# A minibinder against a restriction endonuclease subunit

The site poses a mixed chemical problem: a binder has to satisfy the backbone hydrogen bonds of an exposed strand edge, cover hydrophobic side chains on the adjoining helix, and accommodate the charges around both. The target is restriction endonuclease subunit R from a Bacteroidota bacterium, possibly just one domain of it, and the binder has 86 residues. All structures here are models, and every statement about binding is a prediction from the computed interface, not a measurement.

Target sequence: MQLHFSNYSIRTRSGEKEEVWDIIRRRWVALTPEEWVRQHLLHYFVHDLHFPAGRVAVEKQVVVNGLKKRTDILLFDQEARPLLLVECKSPDVPLTDQTFRQAAIYNLEWKVPFMMISNGHSHYCAAIDHEAQSFTMLEGLPELA

Starting binder: MRYYLFLYVKNKNGKLRPLLFKRVEAKNAPEAIKKFLKSVKRLARDRRYSRYFSDKENSFLISISPESEDFEKEKRELIDVSDELR

The predicted pose of the binder on its target:
Amino acid sequence: MQLHFSNYSIRTRSGEKEEVWDIIRRRWVALTPEEWVRQHLLHYFVHDLHFPAGRVAVEKQVVVNGLKKRTDILLFDQEARPLLLVECKSPDVPLTDQTFRQAAIYNLEWKVPFMMISNGHSHYCAAIDHEAQSFTMLEGLPELA
Amino acid sequence: MRYYLFLYVKNKNGKLRPLLFKRVEAKNAPEAIKKFLKSVKRLARDRRYSRYFSDKENSFLISISPESEDFEKEKRELIDVSDELR
Repeated sequence: MQLHFSNYSIRTRSGEKEEVWDIIRRRWVALTPEEWVRQHLLHYFVHDLHFPAGRVAVEKQVVVNGLKKRTDILLFDQEARPLLLVECKSPDVPLTDQTFRQAAIYNLEWKVPFMMISNGHSHYCAAIDHEAQSFTMLEGLPELA
Repeated sequence: MRYYLFLYVKNKNGKLRPLLFKRVEAKNAPEAIKKFLKSVKRLARDRRYSRYFSDKENSFLISISPESEDFEKEKRELIDVSDELR
């Protein structure tokens, strides 16, 4: 699927290392190719989709259904339940059918209705039906807010 | 025994797109495939996906592996199931 990124005002700074401002964690973090993808997705959710920043977690260990999982980005619904799990990859990492296979199997027990994988250029999004033990590829992001 | 099953659509240019994954409980691989094909046929009737199945230039491939096997070893074998969906 395709996402259109606006021209976001993503803050960067140079010092002993390159850093980018994280609008969710509200601190400077190391600027890596993957972090650049993560920040673009965060700006997309908050600014283009108008998703509330207070319902977003970044690189946080979360317990869902008794299982510990470290997430790249996790969006929560109004009732503080996990809504969309996002895995960020460097732009240099191709998204293949094997990428989808691994993510689907890894996230099978995770009670989140939607998942997304992005390298900034290509994106997979799927609906997860935990009762049916199935993932169905989506043509775009579901309605989030 | 549990199986991982994946459905892919392959277009006329040979490009592979995943459409569906399921973990299926079955006695053996043929039974797992039979159960999975029921889900594929339901997907084919879903208005969001029906266009993939009505395109005569598309083919449909599945992979199957037992949950007990390491899914990261060796290249997966794809089975063409297009005839079963017509």

The binder's second strand pairs with the target's Gln133, Phe135 and Met137, while its first strand faces the target helix around Asp97 to Ile105. Each mutant is made from, and compared with, the baseline, meaning the best design so far. Residues numbered above 86 always belong to the target.

## Where the binder's sheet meets the target helix

Phe21→Arg gives a large predicted loss. The binder's Phe21 sits on the second strand, its backbone paired with the target's Phe135 and its ring against Ala104, Ile105, Leu108 and Phe135. The arginine mutant cannot be placed with confidence, plausibly because a charge is costly in such nonpolar surroundings.

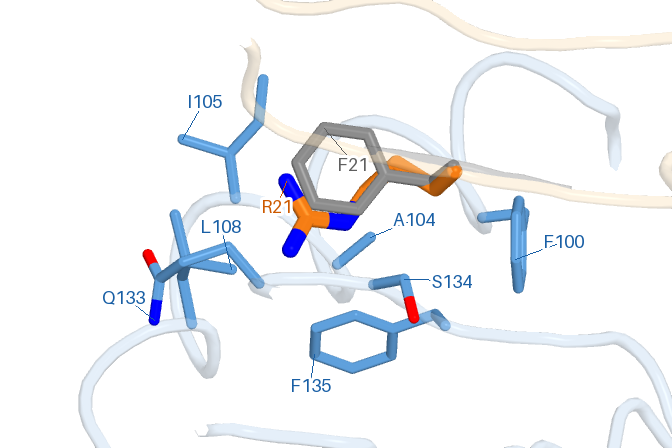
Phe21→Arg laid onto the earlier pose near Ala104, Ile105, Leu108 and Phe135, with the old side chain gray, the new one orange and target residues blue. The close-ups each come from a single predicted structure, whose polar contacts are dashed; a bond that most other predictions lack is treated as absent in the text.

Phe21→Trp together with Arg51→Trp is predicted to bind far more weakly. Trp21 keeps the backbone pairing but exchanges Ala104 for Ser134, and the binder's Phe6 and Pro18 both leave Phe100. On the binder's second helix, Trp51 only grazes Glu139, where arginine makes a salt bridge. Crowding and the lost charge pair could each contribute, and this mutant cannot separate them.

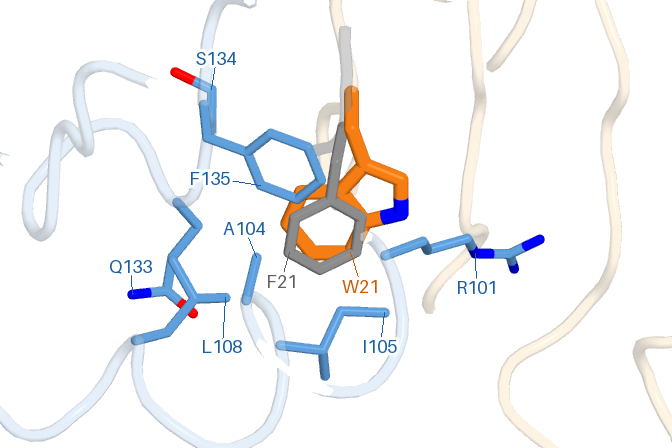
Phe21→Trp with the target's Ala104, Ile105, Leu108, Ser134 and Phe135.

Phe6→Leu is predicted to strengthen binding and becomes the baseline. On the first strand, leucine keeps the phenylalanine's contacts with Phe100 and Arg101 but gives up Ile105. The binder's Phe21 now reaches Arg101, though its Arg76 loses that packing, and its Tyr8 and Lys22 gain hydrogen bonds to Asp97 and the Ala132 backbone. A smaller hydrophobe may let the surrounding residues settle better.

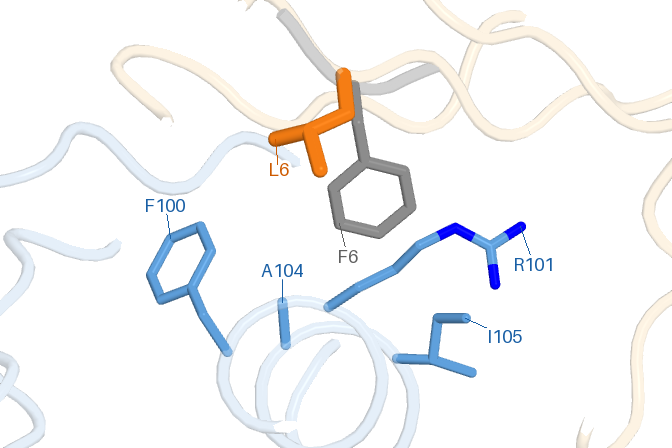
Phe6→Leu beside the target's Phe100, Arg101, Ala104 and Ile105.

Tyr8→Lys brings a further predicted gain and is carried forward. Further along the same strand, the tyrosine's hydrogen bond to Asp97 becomes a salt bridge, with the lysine still lying against that residue. The binder's Tyr4 also picks up Leu108, and its Pro18 picks up Asp97. Matching the exposed carboxylate with a positive charge is the likely benefit.

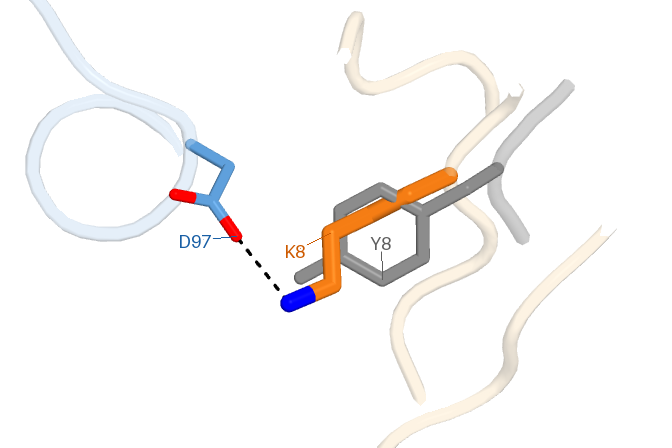
Tyr8→Lys next to the target's Asp97.

## Along the paired strand and its neighbor

Leu20→Lys is predicted to weaken binding. The second-strand leucine rests against Thr136, whereas lysine hydrogen-bonds to it. The binder's Tyr4 and Arg23 also lose Leu108, and its Pro18 loses Tyr124. Threonine offers a methyl as well as a hydroxyl, and nonpolar cover seems the better way to meet it here.

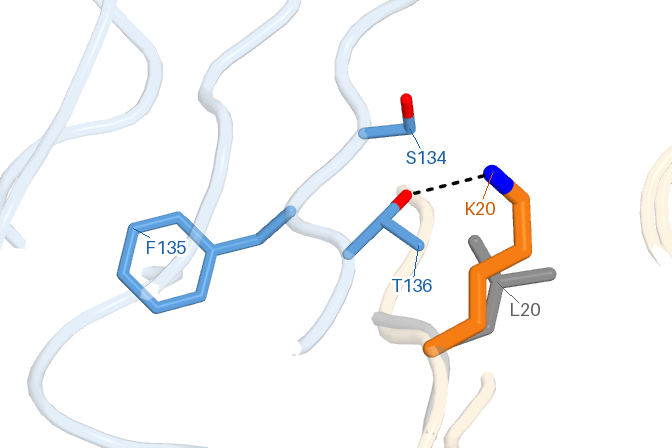
Leu20→Lys beside the target's Ser134, Phe135 and Thr136.

With Leu6→Lys, the predicted loss is large. The baseline leucine lies against Asp97, Phe100 and Arg101, but the lysine mutant has no reliable binding geometry. Although Asp97 is close, an amine here would probably be partly buried between an aromatic ring and another positive charge.

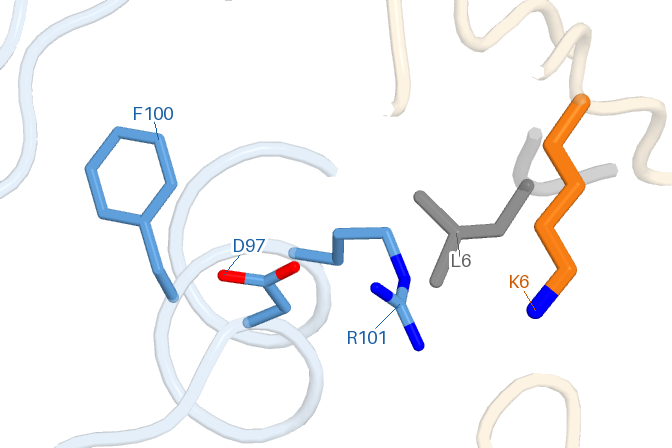
Leu6→Lys with the target's Asp97, Phe100 and Arg101.

Arg2→Tyr leaves predicted binding about the same, so the baseline stands. This arginine, at the start of the first strand, has no lasting target contact, and tyrosine only brushes Gln133. The binder's Phe21 loses Leu108 and its Arg23 loses the salt bridge to Glu109, without an evident net cost.

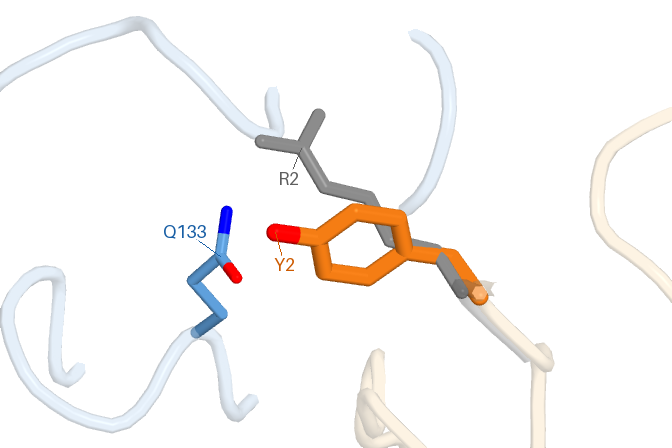
Arg2→Tyr near the target's Gln133.

The Arg23→Asn mutant is predicted to bind more weakly. On the second strand, arginine lies along Leu108 and Gln133, hydrogen-bonds to Gln133 and forms a salt bridge with Glu109. Asparagine keeps only the backbone pairing with Gln133, and the binder's Tyr4 loses Leu108. Since the previous mutant tolerates losing the salt bridge, arginine's length may matter as much as its charge.

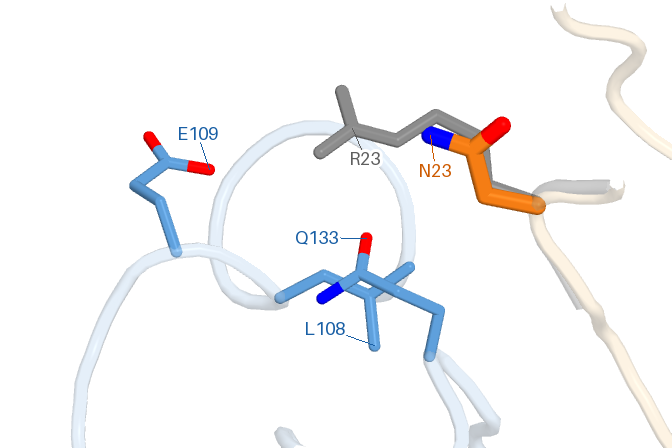
Arg23→Asn with the target's Leu108, Glu109 and Gln133.

## The flanking loop and the strands

Glu74→Leu produces a large predicted loss. Neither side chain at this binder loop position makes a steady contact with the target, so the contacts do not explain the result.

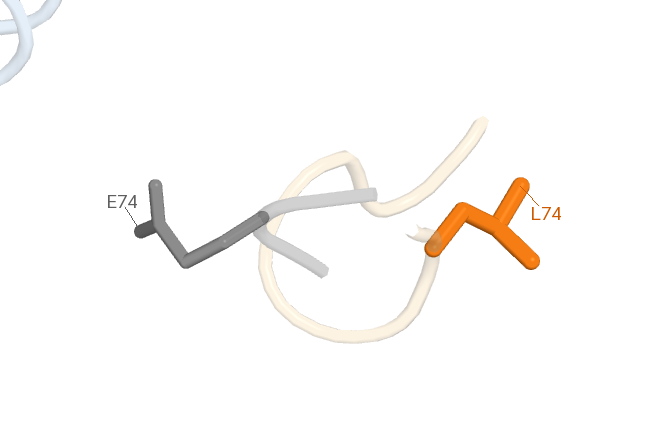
Glu74→Leu, with the old binder laid onto the new pose and no target residue close enough to draw.

Phe71→Met makes little difference to predicted binding and is not kept. From the same loop, phenylalanine touches Gln102 and Ile105, while methionine retains only Gln102. Contact with Ile105 from this position appears dispensable.

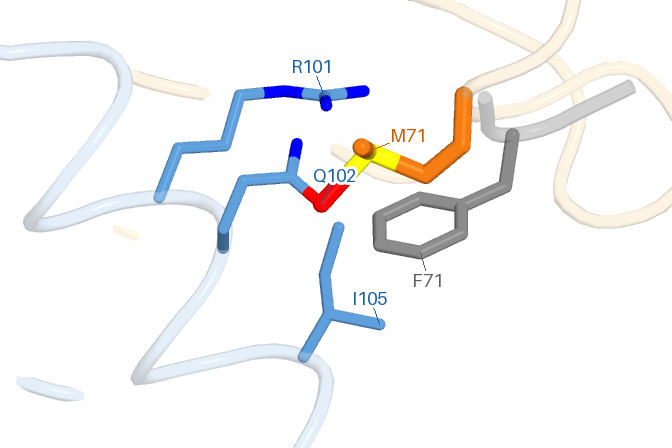
Phe71→Met beside the target's Arg101, Gln102 and Ile105.

Leu5→Asn combined with Leu16→Ser is predicted to weaken binding greatly. These leucines, on the first and second strands, have no steady target contacts, yet the mutant yields no trustworthy complex. Polar replacements may undermine the binder's own packing, though neither edit can be singled out.

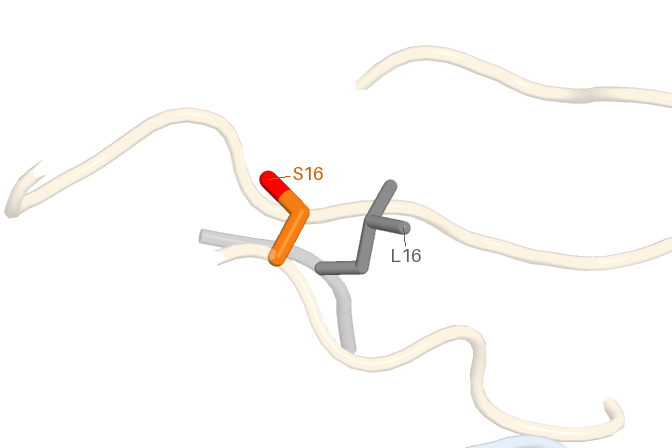
Leu16→Ser laid onto the earlier pose, with no target residue close enough to draw.

Pro18→His also gives a large predicted loss. The second-strand proline nestles among Asp97, Phe100, Tyr124 and Met137. Histidine keeps only Asp97, adding a hydrogen bond through the backbone, while the binder's Leu6 loses Phe100, its Lys8 loses packing with Asp97 and its Tyr4 loses Leu108. The larger, polar ring probably cannot fit the niche that proline fills.

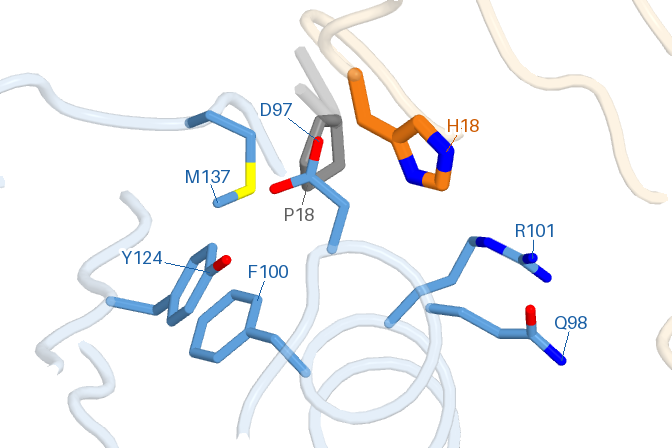
Pro18→His among the target's Asp97, Phe100, Tyr124 and Met137.

For Phe71→Tyr, predicted binding is essentially unchanged, and the baseline stays. Tyrosine keeps Gln102, drops Ile105 and makes a backbone hydrogen bond to Arg101, apparently an even exchange.

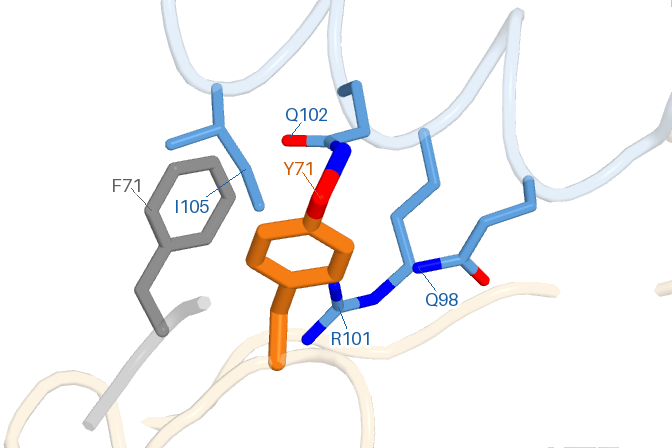
Phe71→Tyr near the target's Arg101, Gln102 and Ile105.

Leu20→Glu is a predicted loss. The contact with Thr136 disappears and the binder adopts a different pose, in which the glutamate just skims the target's Trp36. With both charges now disfavored, the leucine's nonpolar character looks like the useful property.

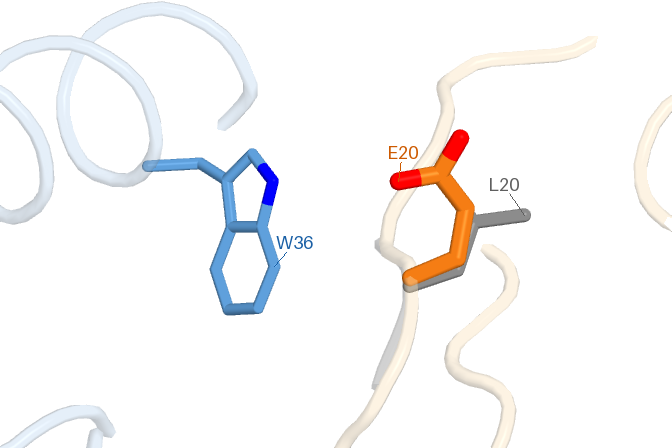
Leu20→Glu near the target's Trp36, with the old binder laid onto the new pose.

Phe71→Leu is predicted to bind about as well as the baseline and is set aside. Leucine keeps Ile105 and replaces packing against Gln102 with a backbone hydrogen bond to it. An aromatic ring seems unnecessary here.

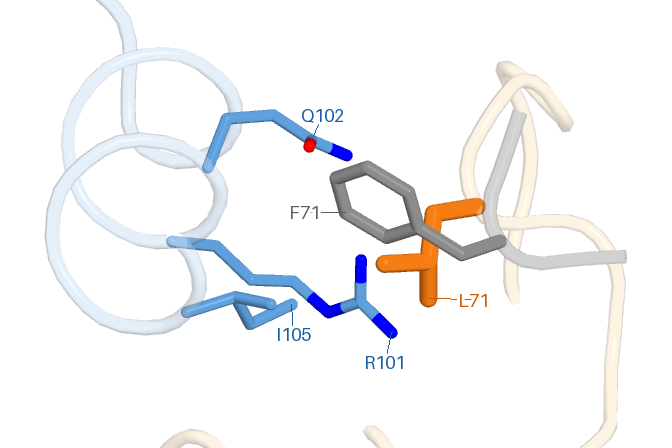
Phe71→Leu with the target's Arg101, Gln102 and Ile105.

## Binder loops and the target's strand edge

Arg48→Ala together with Tyr49→His is predicted to bind more tightly, and both edits enter the baseline. In this binder loop, Arg48 has no steady target contact, and alanine makes only a glancing one with Glu139. His49 preserves the tyrosine's hydrogen bond to the Met137 backbone but gives up its packing against Thr136 and Met137. The contacts offer no clear reason for the gain, and neither edit can take the credit alone.

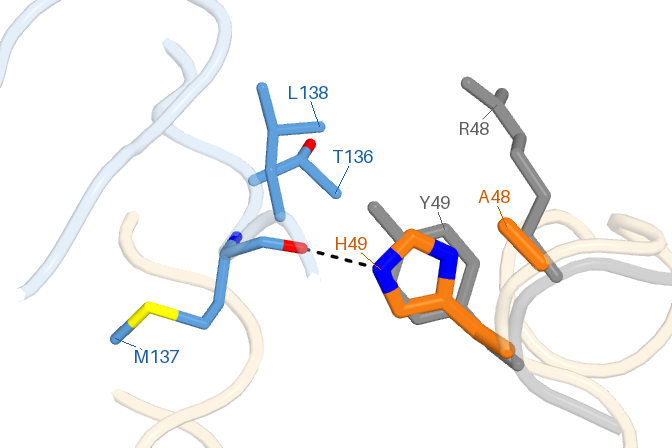
Arg48→Ala and Tyr49→His near the target's Thr136, Met137 and Leu138.

Phe71→Pro is neutral for predicted binding and is not carried forward. In the new baseline, Phe71 no longer holds a steady target contact. Proline touches Ile105 and makes a backbone hydrogen bond to Arg101, to no apparent advantage, which again suggests a permissive position.

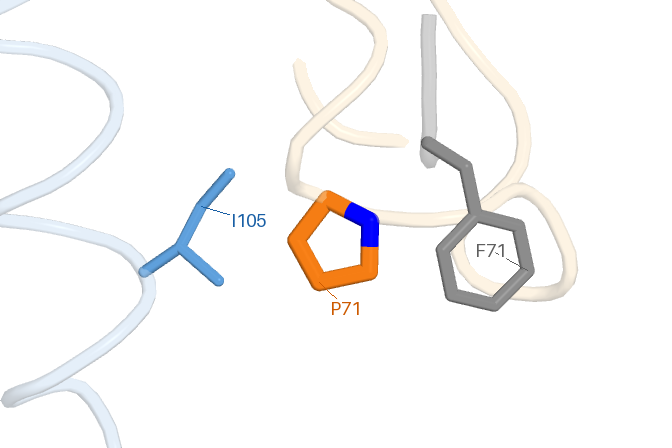
Phe71→Pro beside the target's Ile105, with the old binder laid onto the new pose.

Leu20→Lys, made on this baseline, is again predicted to weaken binding. Packing against Thr136 once more becomes a hydrogen bond. The binder's Leu43 now touches Thr136, but its Tyr4 loses Leu108, its Leu6 loses Asp97 and its Arg17 loses a hydrogen bond to the Leu138 backbone. The preference for leucine thus holds in both backgrounds.

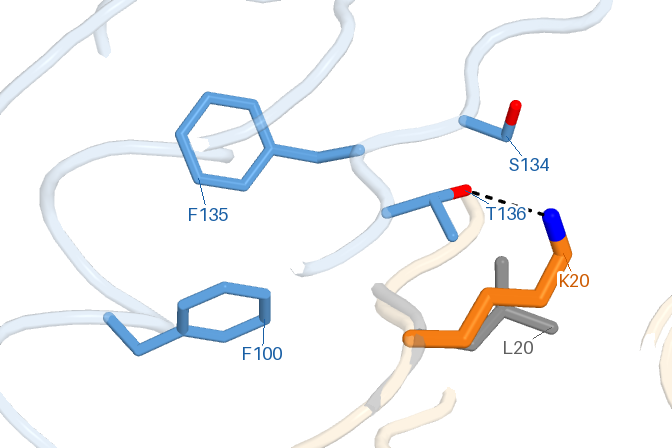
Leu20→Lys with the target's Phe100, Ser134, Phe135 and Thr136.

## What the target wants from a binder

The best design carries Phe6→Leu, Tyr8→Lys, Arg48→Ala and Tyr49→His. Its interface is modeled with confidence, and it is predicted to bind far more tightly than the starting binder.

Final binder: MRYYLLLKVKNKNGKLRPLLFKRVEAKNAPEAIKKFLKSVKRLARDRAHSRYFSDKENSFLISISPESEDFEKEKRELIDVSDELR

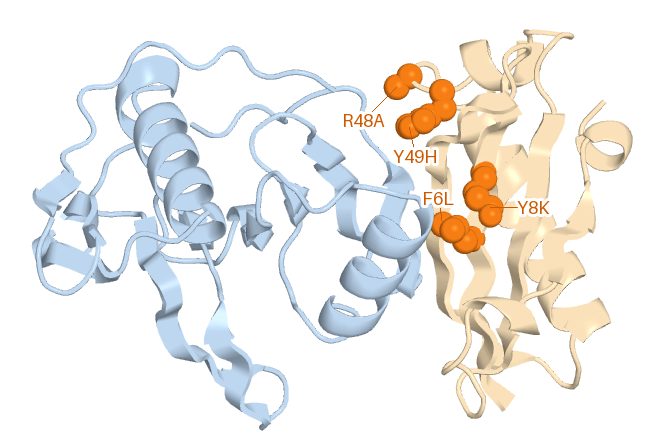
The final complex, with the target pale blue, the binder pale orange and the side chains that differ from the start as orange spheres.

The predictions favor a binder strand whose residues 19, 21 and 23 pair with the target's Met137, Phe135 and Gln133, backed by well-fitted nonpolar side chains. On the binder, that means phenylalanine at 21 against Ala104, Ile105 and Phe135, compact proline at 18 by Phe100 and Tyr124, leucine at 20 over Thr136, and leucine in preference to phenylalanine at 6.

Around this core, the models favor positive side chains that reach the target's carboxylates: Lys8 to Asp97, and the long Arg23 across Leu108 to Glu109. The binder's Arg17 and Arg51 both pair with Glu139, although neither is tested alone. Ala48 and His49 are favored as a pair, while position 71 accepts every replacement tried and position 2 tolerates tyrosine.

The predictions argue against charges at binder positions 6, 20 and 21, histidine at 18 and a short side chain at 23. They also call for care away from the contact surface, since replacing the binder's Glu74, or its Leu5 and Leu16 together, brings a large predicted loss.